# Swaps in a minibinder against a Legionellaceae response regulator receiver

The target is a response regulator receiver from Legionellaceae.

Target sequence: MADSLHFLVVDDSLGERILMRMQLQKLNHKVDMACDANSGLELALMRRYDVILIDKNLTQGFNCQELIMHIQQHSELNQTTPVVILTKNHHIDGMQPDTMQCVKPFTSQDALKLIDSVNRLKQTK

Starting binder sequence: SEEDRESDAIAEALKKYFKEQTLEQVQSILKDLIREYRKRPTPPSEKFFIKLKKLFEEEIAKKKAQ

Structure prediction before any mutation:
Amino acid sequence: MADSLHFLVVDDSLGERILMRMQLQKLNHKVDMACDANSGLELALMRRYDVILIDKNLTQGFNCQELIMHIQQHSELNQTTPVVILTKNHHIDGMQPDTMQCVKPFTSQDALKLIDSVNRLKQTK
Amino acid sequence: SEEDRESDAIAEALKKYFKEQTLEQVQSILKDLIREYRKRPTPPSEKFFIKLKKLFEEEIAKKKAQ
Repeated sequence: MADSLHFLVVDDSLGERILMRMQLQKLNHKVDMACDANSGLELALMRRYDVILIDKNLTQGFNCQELIMHIQQHSELNQTTPVVILTKNHHIDGMQPDTMQCVKPFTSQDALKLIDSVNRLKQTK
Repeated sequence: SEEDRESDAIAEALKKYFKEQTLEQVQSILKDLIREYRKRPTPPSEKFFIKLKKLFEEEIAKKKAQ
């Protein structure tokens, strides 16, 4: 039986956070939302997530790369949690090829692919 | 404005996705949105927040009437 996953979405766009949450909730997963990097870090320090989705262009506080670094350095709960970077444009070849990326808008197909990828990672243990 | 166009587009998308959400899921999202807004109001999105809140409240009322 596939377990319900718990997602963290860090994105300063209120509408996009809600839309991503709705798509994941339809698939029977739980989602916490954060509107900026500091709030995202606060949640990551308090709870283990199965996936963390981070907008590439966070506009308040520290940036996306700094958020990832802080989670890795300070969150024992999420040191190995997969991070997915949300971008506005198709990623350019040569940009960190082993980083998970998703081009906005986040679609139902993106949600299904992401969940499948996470479940496969769990199976390789 | 460009912000207003993006706001309208997202509101239309929400209307499509509401039918795929349960009453409990819609209520949970609205509760979290209000708590987030009270904790950290974001001035550029205040008008949009009010619009979203009304959309969620209308959907909740609709689902309760069914």

All structures and binding outcomes here are computed predictions, with none measured at the bench.

## Arg40 to Gly, Ser45 to Asp, Phe56 to Met

Predicted affinity after these swaps stands far below that of the starting design. Binder Arg40 originally pairs with target Asp36 and rests against Cys35, while binder Phe56 covers target Ile18 and Met22. Binder Ser45 has no regular partner. The variant cannot be placed reliably, so losing the salt bridge and the aromatic packing is only a plausible explanation.

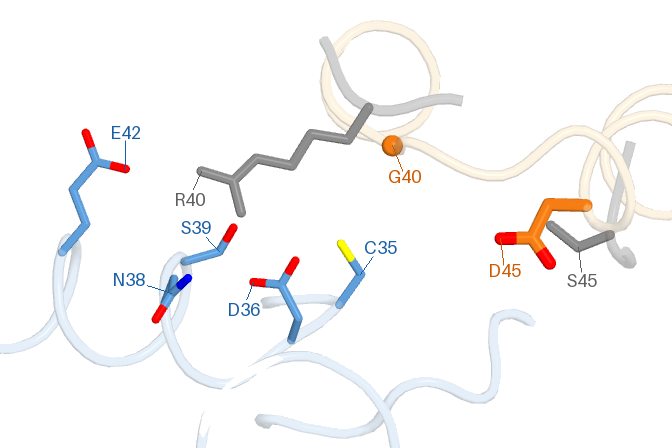
Binder Arg40 to Gly and Ser45 to Asp, overlaid on the earlier pose, with old side chains gray, new ones orange and target residues, including Cys35 and Asp36, blue. Here and below, any dashes link polar atoms that lie close in one sampled model; a bond that most other predictions lack is treated as absent in the text.

## Gln25 to Arg, Ser28 to Asp, Lys39 to His, Phe48 to Tyr

Modeling suggests that, with these swaps, the binder loses affinity. Binder positions 25 and 28 give up hydrogen bonds to the target's Gln25 backbone and Arg21, respectively, and position 39 loses its salt bridge to target Glu42. Binder Tyr48 adds hydrogen bonds to target Ser13 and the Gly15 backbone, apparently too little to compensate.

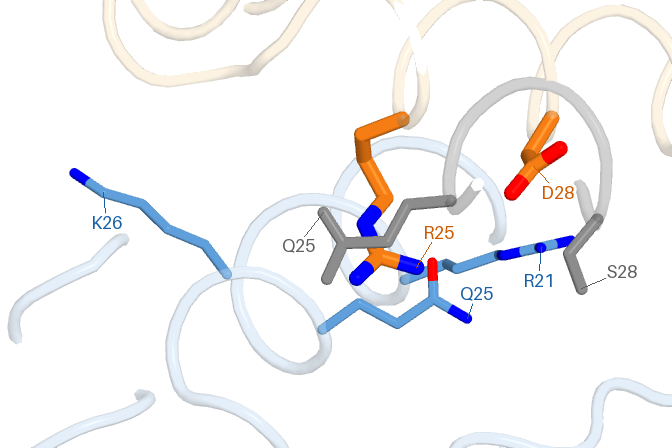
Binder Gln25 to Arg and Ser28 to Asp, with target Arg21, Gln25 and Lys26.

## Ala13 to Glu

In a word, the prediction for this swap is neutral. Binder Ala13 sits against target Leu19, which glutamate only grazes. A new hydrogen bond from binder Tyr17 to target Gln23 may help offset lost packing. The starting design remains the best design so far.

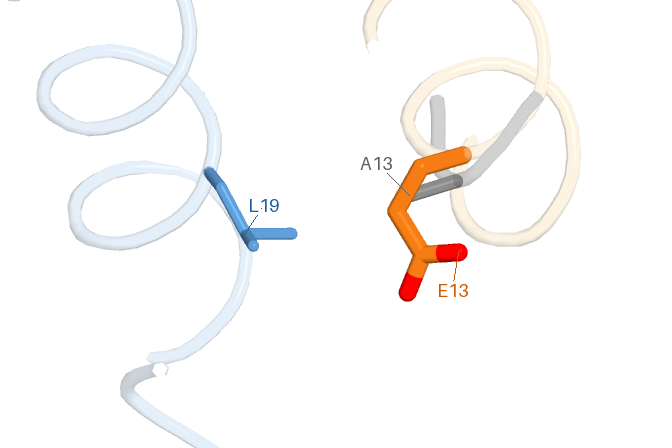
Binder Ala13 to Glu beside target Leu19.

## Gln25 to Glu

The complex with this variant is predicted to be looser than with the starting design. Binder Gln25 hydrogen bonds to the backbone of the target's own Gln25. Glutamate has a similar shape but lacks the amide's hydrogen bond donor. That could explain the loss, though there is no dependable pose to check.

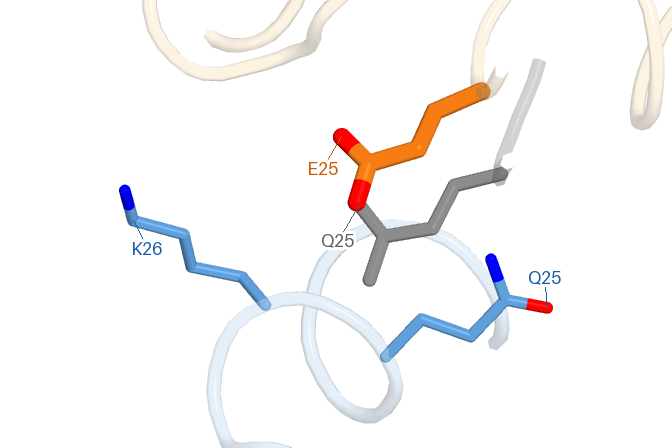
Binder Gln25 to Glu, with target Gln25 and Lys26.

## Phe48 to Ile

Computed affinity after this swap stands above that of the starting design. Binder Phe48 has no lasting contact, and isoleucine only brushes target Gly15, so direct contacts explain little. Elsewhere, binder Glu36 now meets target Met33 and binder Tyr37 meets target Leu14, while binder Gln21 and Gln25 lose hydrogen bonds. The smaller side chain may let the helices settle differently. Ile48 is carried forward.

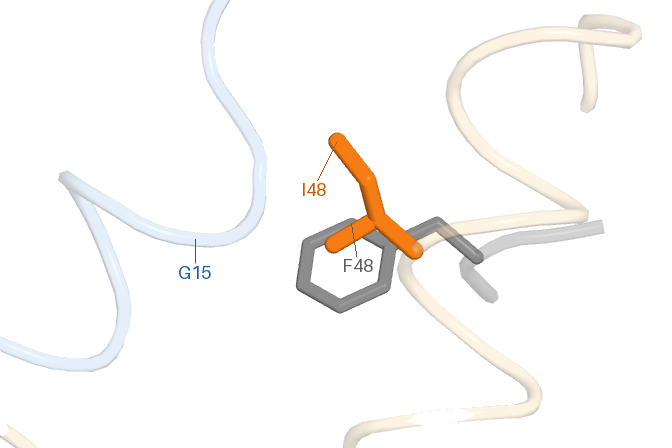
Binder Phe48 to Ile near target Gly15.

## Leu14 to Asn

Modeling suggests that this swap costs affinity relative to the best design so far. Leu14, on the binder's first helix, lies against target Met22. Asparagine reaches both Leu19 and Met22 of the target, but burying a polar amide among greasy side chains probably costs more than the added contact returns. Leucine stays.

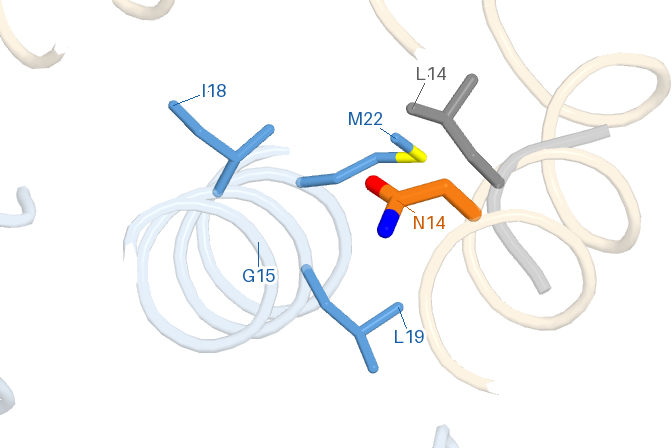
Binder Leu14 to Asn among target Ile18, Leu19 and Met22.

## Glu36 to Asn

Put briefly, the prediction for this swap is far worse. Glu36, on the binder's second helix, forms a salt bridge with target Arg17 and leans on Met33. Asparagine is shorter and uncharged, so it cannot keep that ion pair. No reliable bound arrangement emerges, which leaves this explanation an inference.

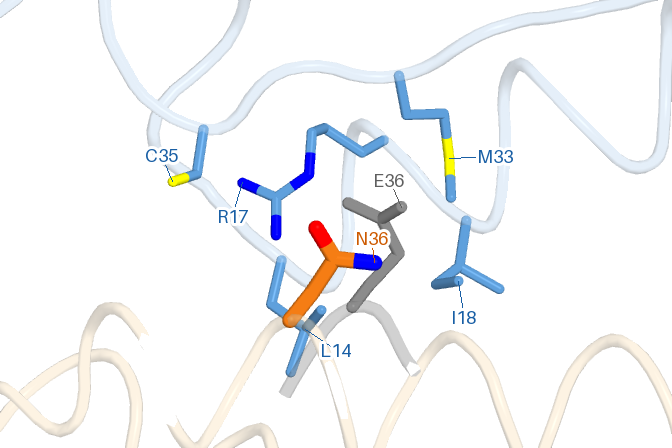
Binder Glu36 to Asn, with target Arg17, Ile18 and Met33.

## Ala13 to Glu, in the Ile48 background

The complex bearing this swap is predicted to be tighter than with the best design so far. Binder Glu13 keeps alanine's contact with target Leu19 and extends to Thr107. Binder Tyr17 gains a hydrogen bond to the target's Ser108 backbone, and binder Ser45 meets target Leu14. The same swap is neutral alongside binder Phe48, so the longer side chain seems useful only when the binder is suitably seated. Glu13 is kept.

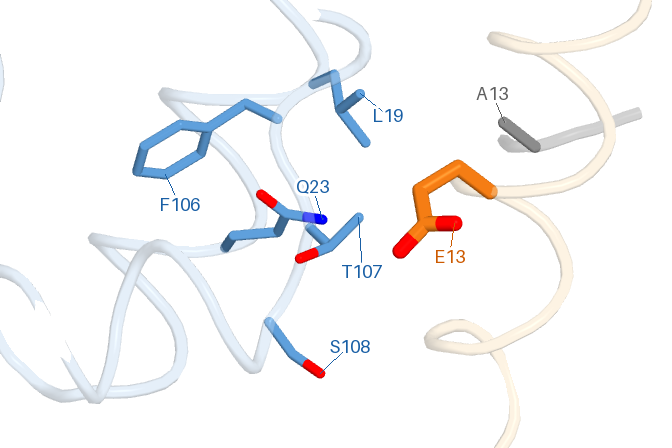
Binder Ala13 to Glu, with target Leu19, Thr107 and Ser108.

## Tyr17 to Leu

Modeling suggests that the binder retains its affinity after this swap. Binder Tyr17 hydrogen bonds to target Gln23 and Ser108, whereas leucine nestles against target Met22, Gln23 and Lys26. Binder Ala9 and Glu13 also reach target Pro105. The new packing appears to balance the lost hydrogen bonds, and the swap is not adopted.

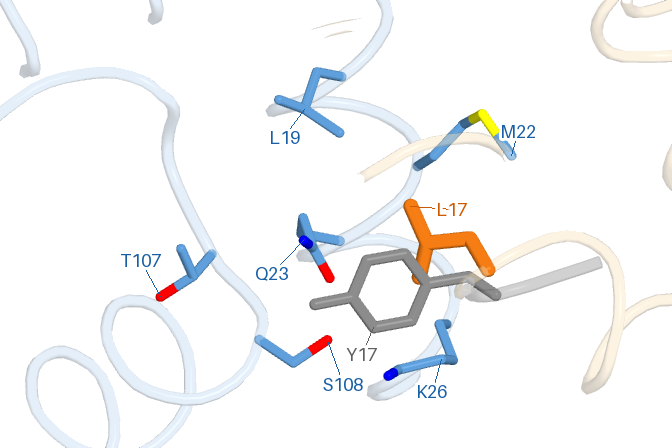
Binder Tyr17 to Leu, with target Met22, Gln23, Lys26 and Ser108.

## Phe18 to Asn, Gln21 to Ile, Glu36 to Ile

The short verdict on this variant's predicted binding is much worse. Beforehand, binder Phe18 and Gln21 both touch target Met22, and binder Glu36 pairs with target Arg17. Afterward, no pose is trustworthy. Removing Glu36 again accompanies a large drop, but putting a polar asparagine near the target's methionine may also contribute.

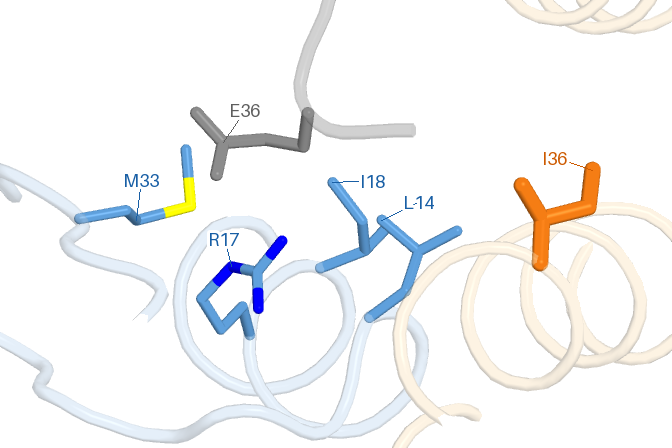
Binder Glu36 to Ile, overlaid on the earlier pose, with target Arg17, Ile18 and Met33.

## Ser7 to Asn, Leu14 to Met, Pro44 to Lys

With these swaps, the modeled complex is likely tighter than with the best design so far. Binder Met14 keeps leucine's contacts with target Leu19 and Met22 and adds Ile18, which binder Phe56 releases. A flexible nonpolar chain plausibly suits this patch. Binder position 7 stays out of contact, and Lys44 comes near target Lys88, a potentially repulsive pairing. No swap is tested alone, so the gain belongs to the set, and all three are carried forward.

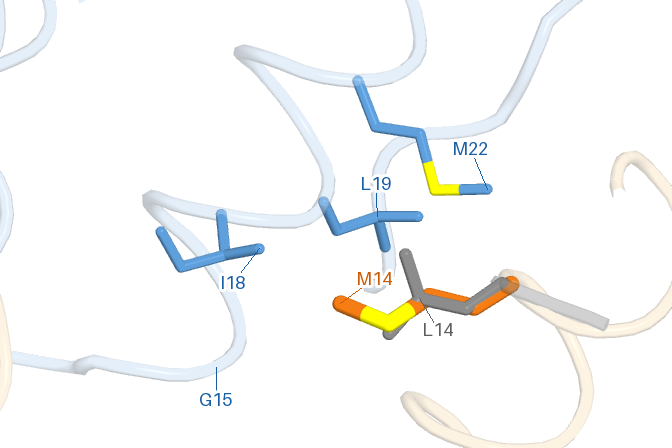
Binder Leu14 to Met among target Ile18, Leu19 and Met22.

## Glu6 to Asp, Ala9 to Thr, Phe18 to Met, Ser45 to Lys

Predicted affinity after these swaps falls far below that of the best design so far. Binder Asp6 preserves the salt bridge to target Lys88 but not the packing, while binder Thr9 sits more firmly on target Pro105. Binder Met18 loses phenylalanine's contact with target Met22. Binder Lys45 leaves target Leu14 to pair with Asp12, bringing its charge near target Arg17. Lost packing and repulsion could both matter.

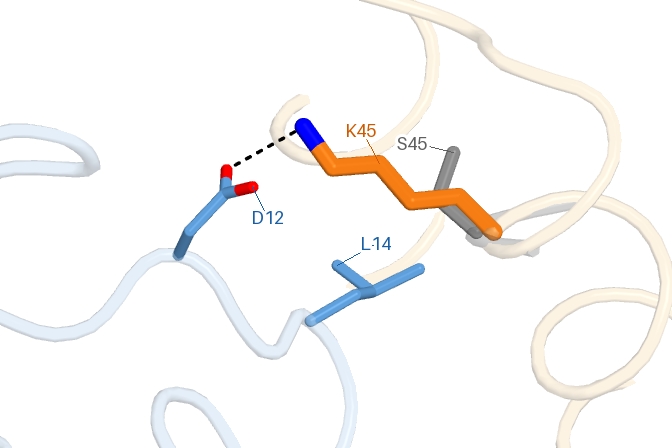
Binder Ser45 to Lys, with target Asp12 and Leu14.

## Tyr17 to Leu, Gln27 to Glu, Ile29 to Gly, Arg40 to Asn

Modeling suggests that the binder gains affinity with these swaps. Binder Leu17 again trades hydrogen bonding for packing against target Met22, Gln23 and Lys26, and binder Ala9 closes on target Pro105. Binder position 27 has no partner either way, Gly29 only skims target Ile18 and Met22, and binder Asn40 gives up the salt bridge to target Asp36. These contacts do not readily explain the gain, especially as Leu17 alone is neutral in an earlier background. All four swaps are kept.

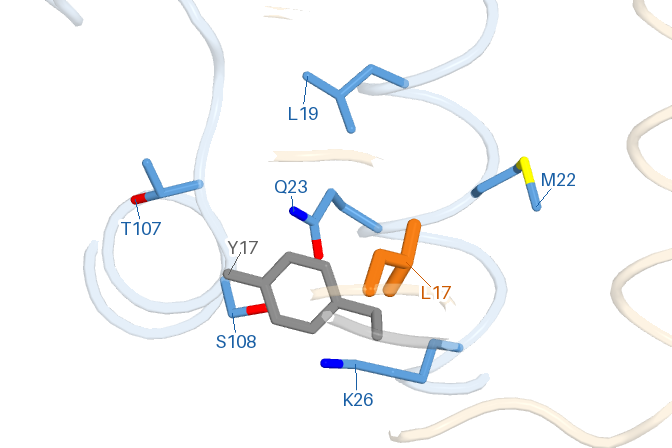
Binder Tyr17 to Leu beside target Met22, Gln23 and Lys26.

## Asp32 to Met

One word covers the prediction for this swap: neutral. Binder Asp32 forms a salt bridge with target Arg21. Methionine instead spreads over target Ile18, Arg21, Met22 and Met33, while binder Leu33 loses target Ile18. Broader nonpolar contact seems merely to repay those losses, and Asp32 stays.

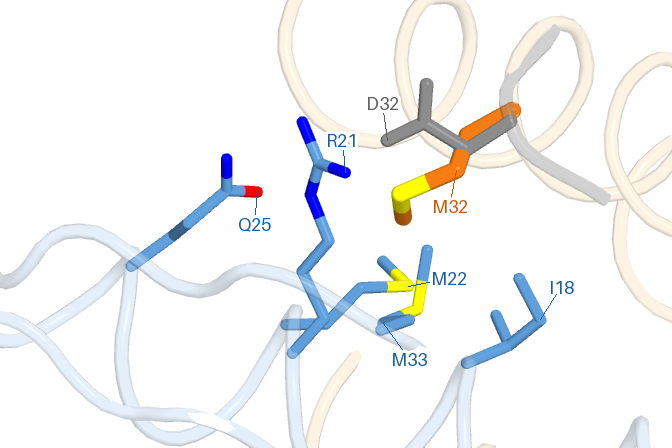
Binder Asp32 to Met, with target Ile18, Arg21, Met22 and Met33.

## Gln21 to Ala

The complex bearing this swap is expected to be about as tight as with the best design so far. Gln21, in a binder loop, only brushes target Met22 and Lys26, and alanine makes no lasting contact. The glutamine apparently contributes little here. The swap is not kept.

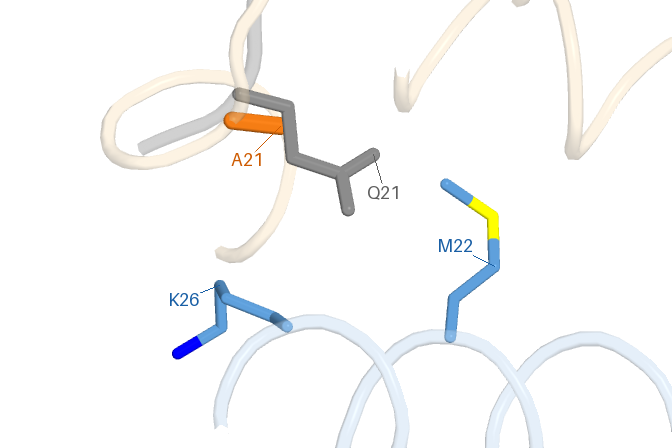
Binder Gln21 to Ala near target Met22 and Lys26.

## Gln21 to Met

Computed affinity after this swap stands level with that of the best design so far. Binder Met21 turns glutamine's glancing contacts with target Met22 and Lys26 into fuller packing. Since neither removing nor adding contact matters much, this position seems peripheral. Gln21 stays.

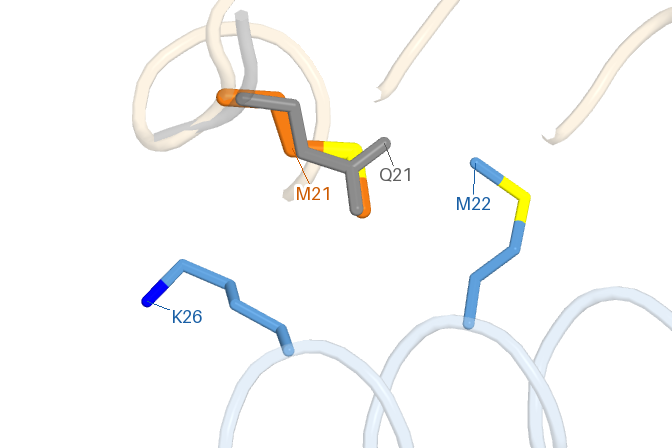
Binder Gln21 to Met near target Met22 and Lys26.

## Glu6 to His, Ala9 to Leu, Asp32 to Glu

Modeling suggests that affinity holds steady through these swaps. Binder His6 loses the salt bridge to target Lys88 but hydrogen bonds to Glu16 and touches Lys88 and Lys104. Binder Leu9 meets target Pro105, as alanine does. Binder Glu32 lies against target Ile18, Arg21 and Met33 without aspartate's salt bridge. The trades may cancel, and none is adopted.

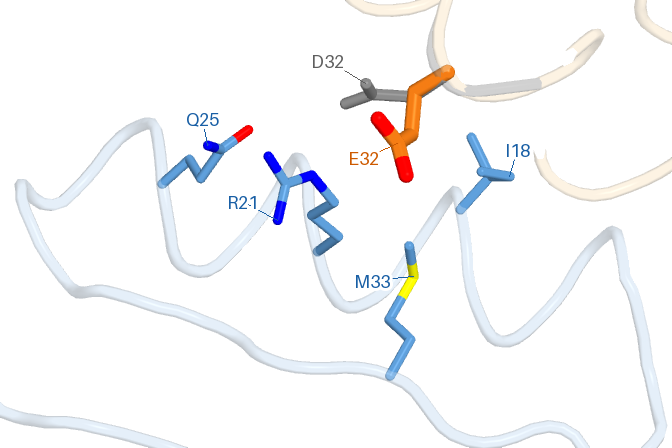
Binder Asp32 to Glu, with target Ile18, Arg21 and Met33.

## Glu13 to Asp, Gln21 to Asn, Ser45 to Arg

In a word, this variant's predicted binding is worse. The shorter binder Asp13 keeps target Leu19 and Pro105 but no longer reaches Thr107. Binder Asn21 remains as marginal as glutamine. Binder Arg45 exchanges contact with target Leu14 for a hydrogen bond to the Asp12 backbone, close to the like charge of target Arg17. Reduced reach and repulsion are both plausible causes, and the swaps are dropped.

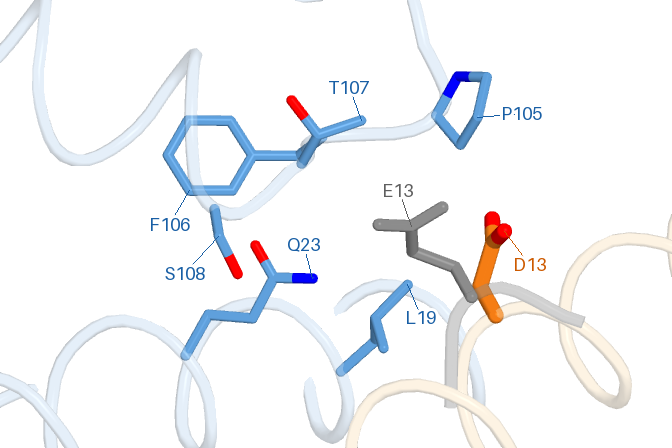
Binder Glu13 to Asp, with target Leu19, Pro105 and Thr107.

## The best design and what this target wants

The best design overall carries Asn7, Glu13, Met14, Leu17, Glu27, Gly29, Asn40, Lys44 and Ile48. Its predicted binding is far better than the starting design's, and its interface is modeled with confidence.

Final binder sequence: SEEDRENDAIAEEMKKLFKEQTLEQVESGLKDLIREYRKNPTPKSEKIFIKLKKLFEEEIAKKKAQ

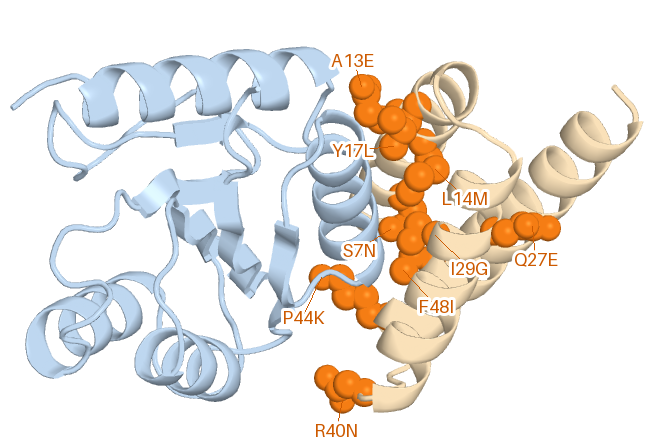
The whole final complex, with the target pale blue, the binder pale orange and side chains that differ from the start as orange spheres.

The predictions favor nonpolar cover for the target helix bearing Leu14, Ile18, Leu19 and Met22. Binder Met14, Leu17 and Phe56 gather around target Met22, while binder Leu33, Tyr37, Ser45, Ile48 and Phe49 surround target Leu14. Isoleucine is preferred to phenylalanine at binder position 48, and with it in place, glutamate at 13 is favored, probably for its reach toward target Thr107.

Around this core, they favor acidic side chains facing the target's basic ones. Binder Glu36 opposite target Arg17 has the strongest support. Binder Glu6, Glu20 and Asp32 pair with target Lys88, Lys26 and Arg21, respectively, although positions 6 and 32 can trade their salt bridges for other contacts. Binder position 21 is tolerant.

They disfavor asparagine at binder position 14, glutamate at 25 and removal of the acid at 36. Replacing binder Phe18 or placing a positive charge at 45, near target Arg17, also looks unfavorable, though that evidence comes only from combined swaps.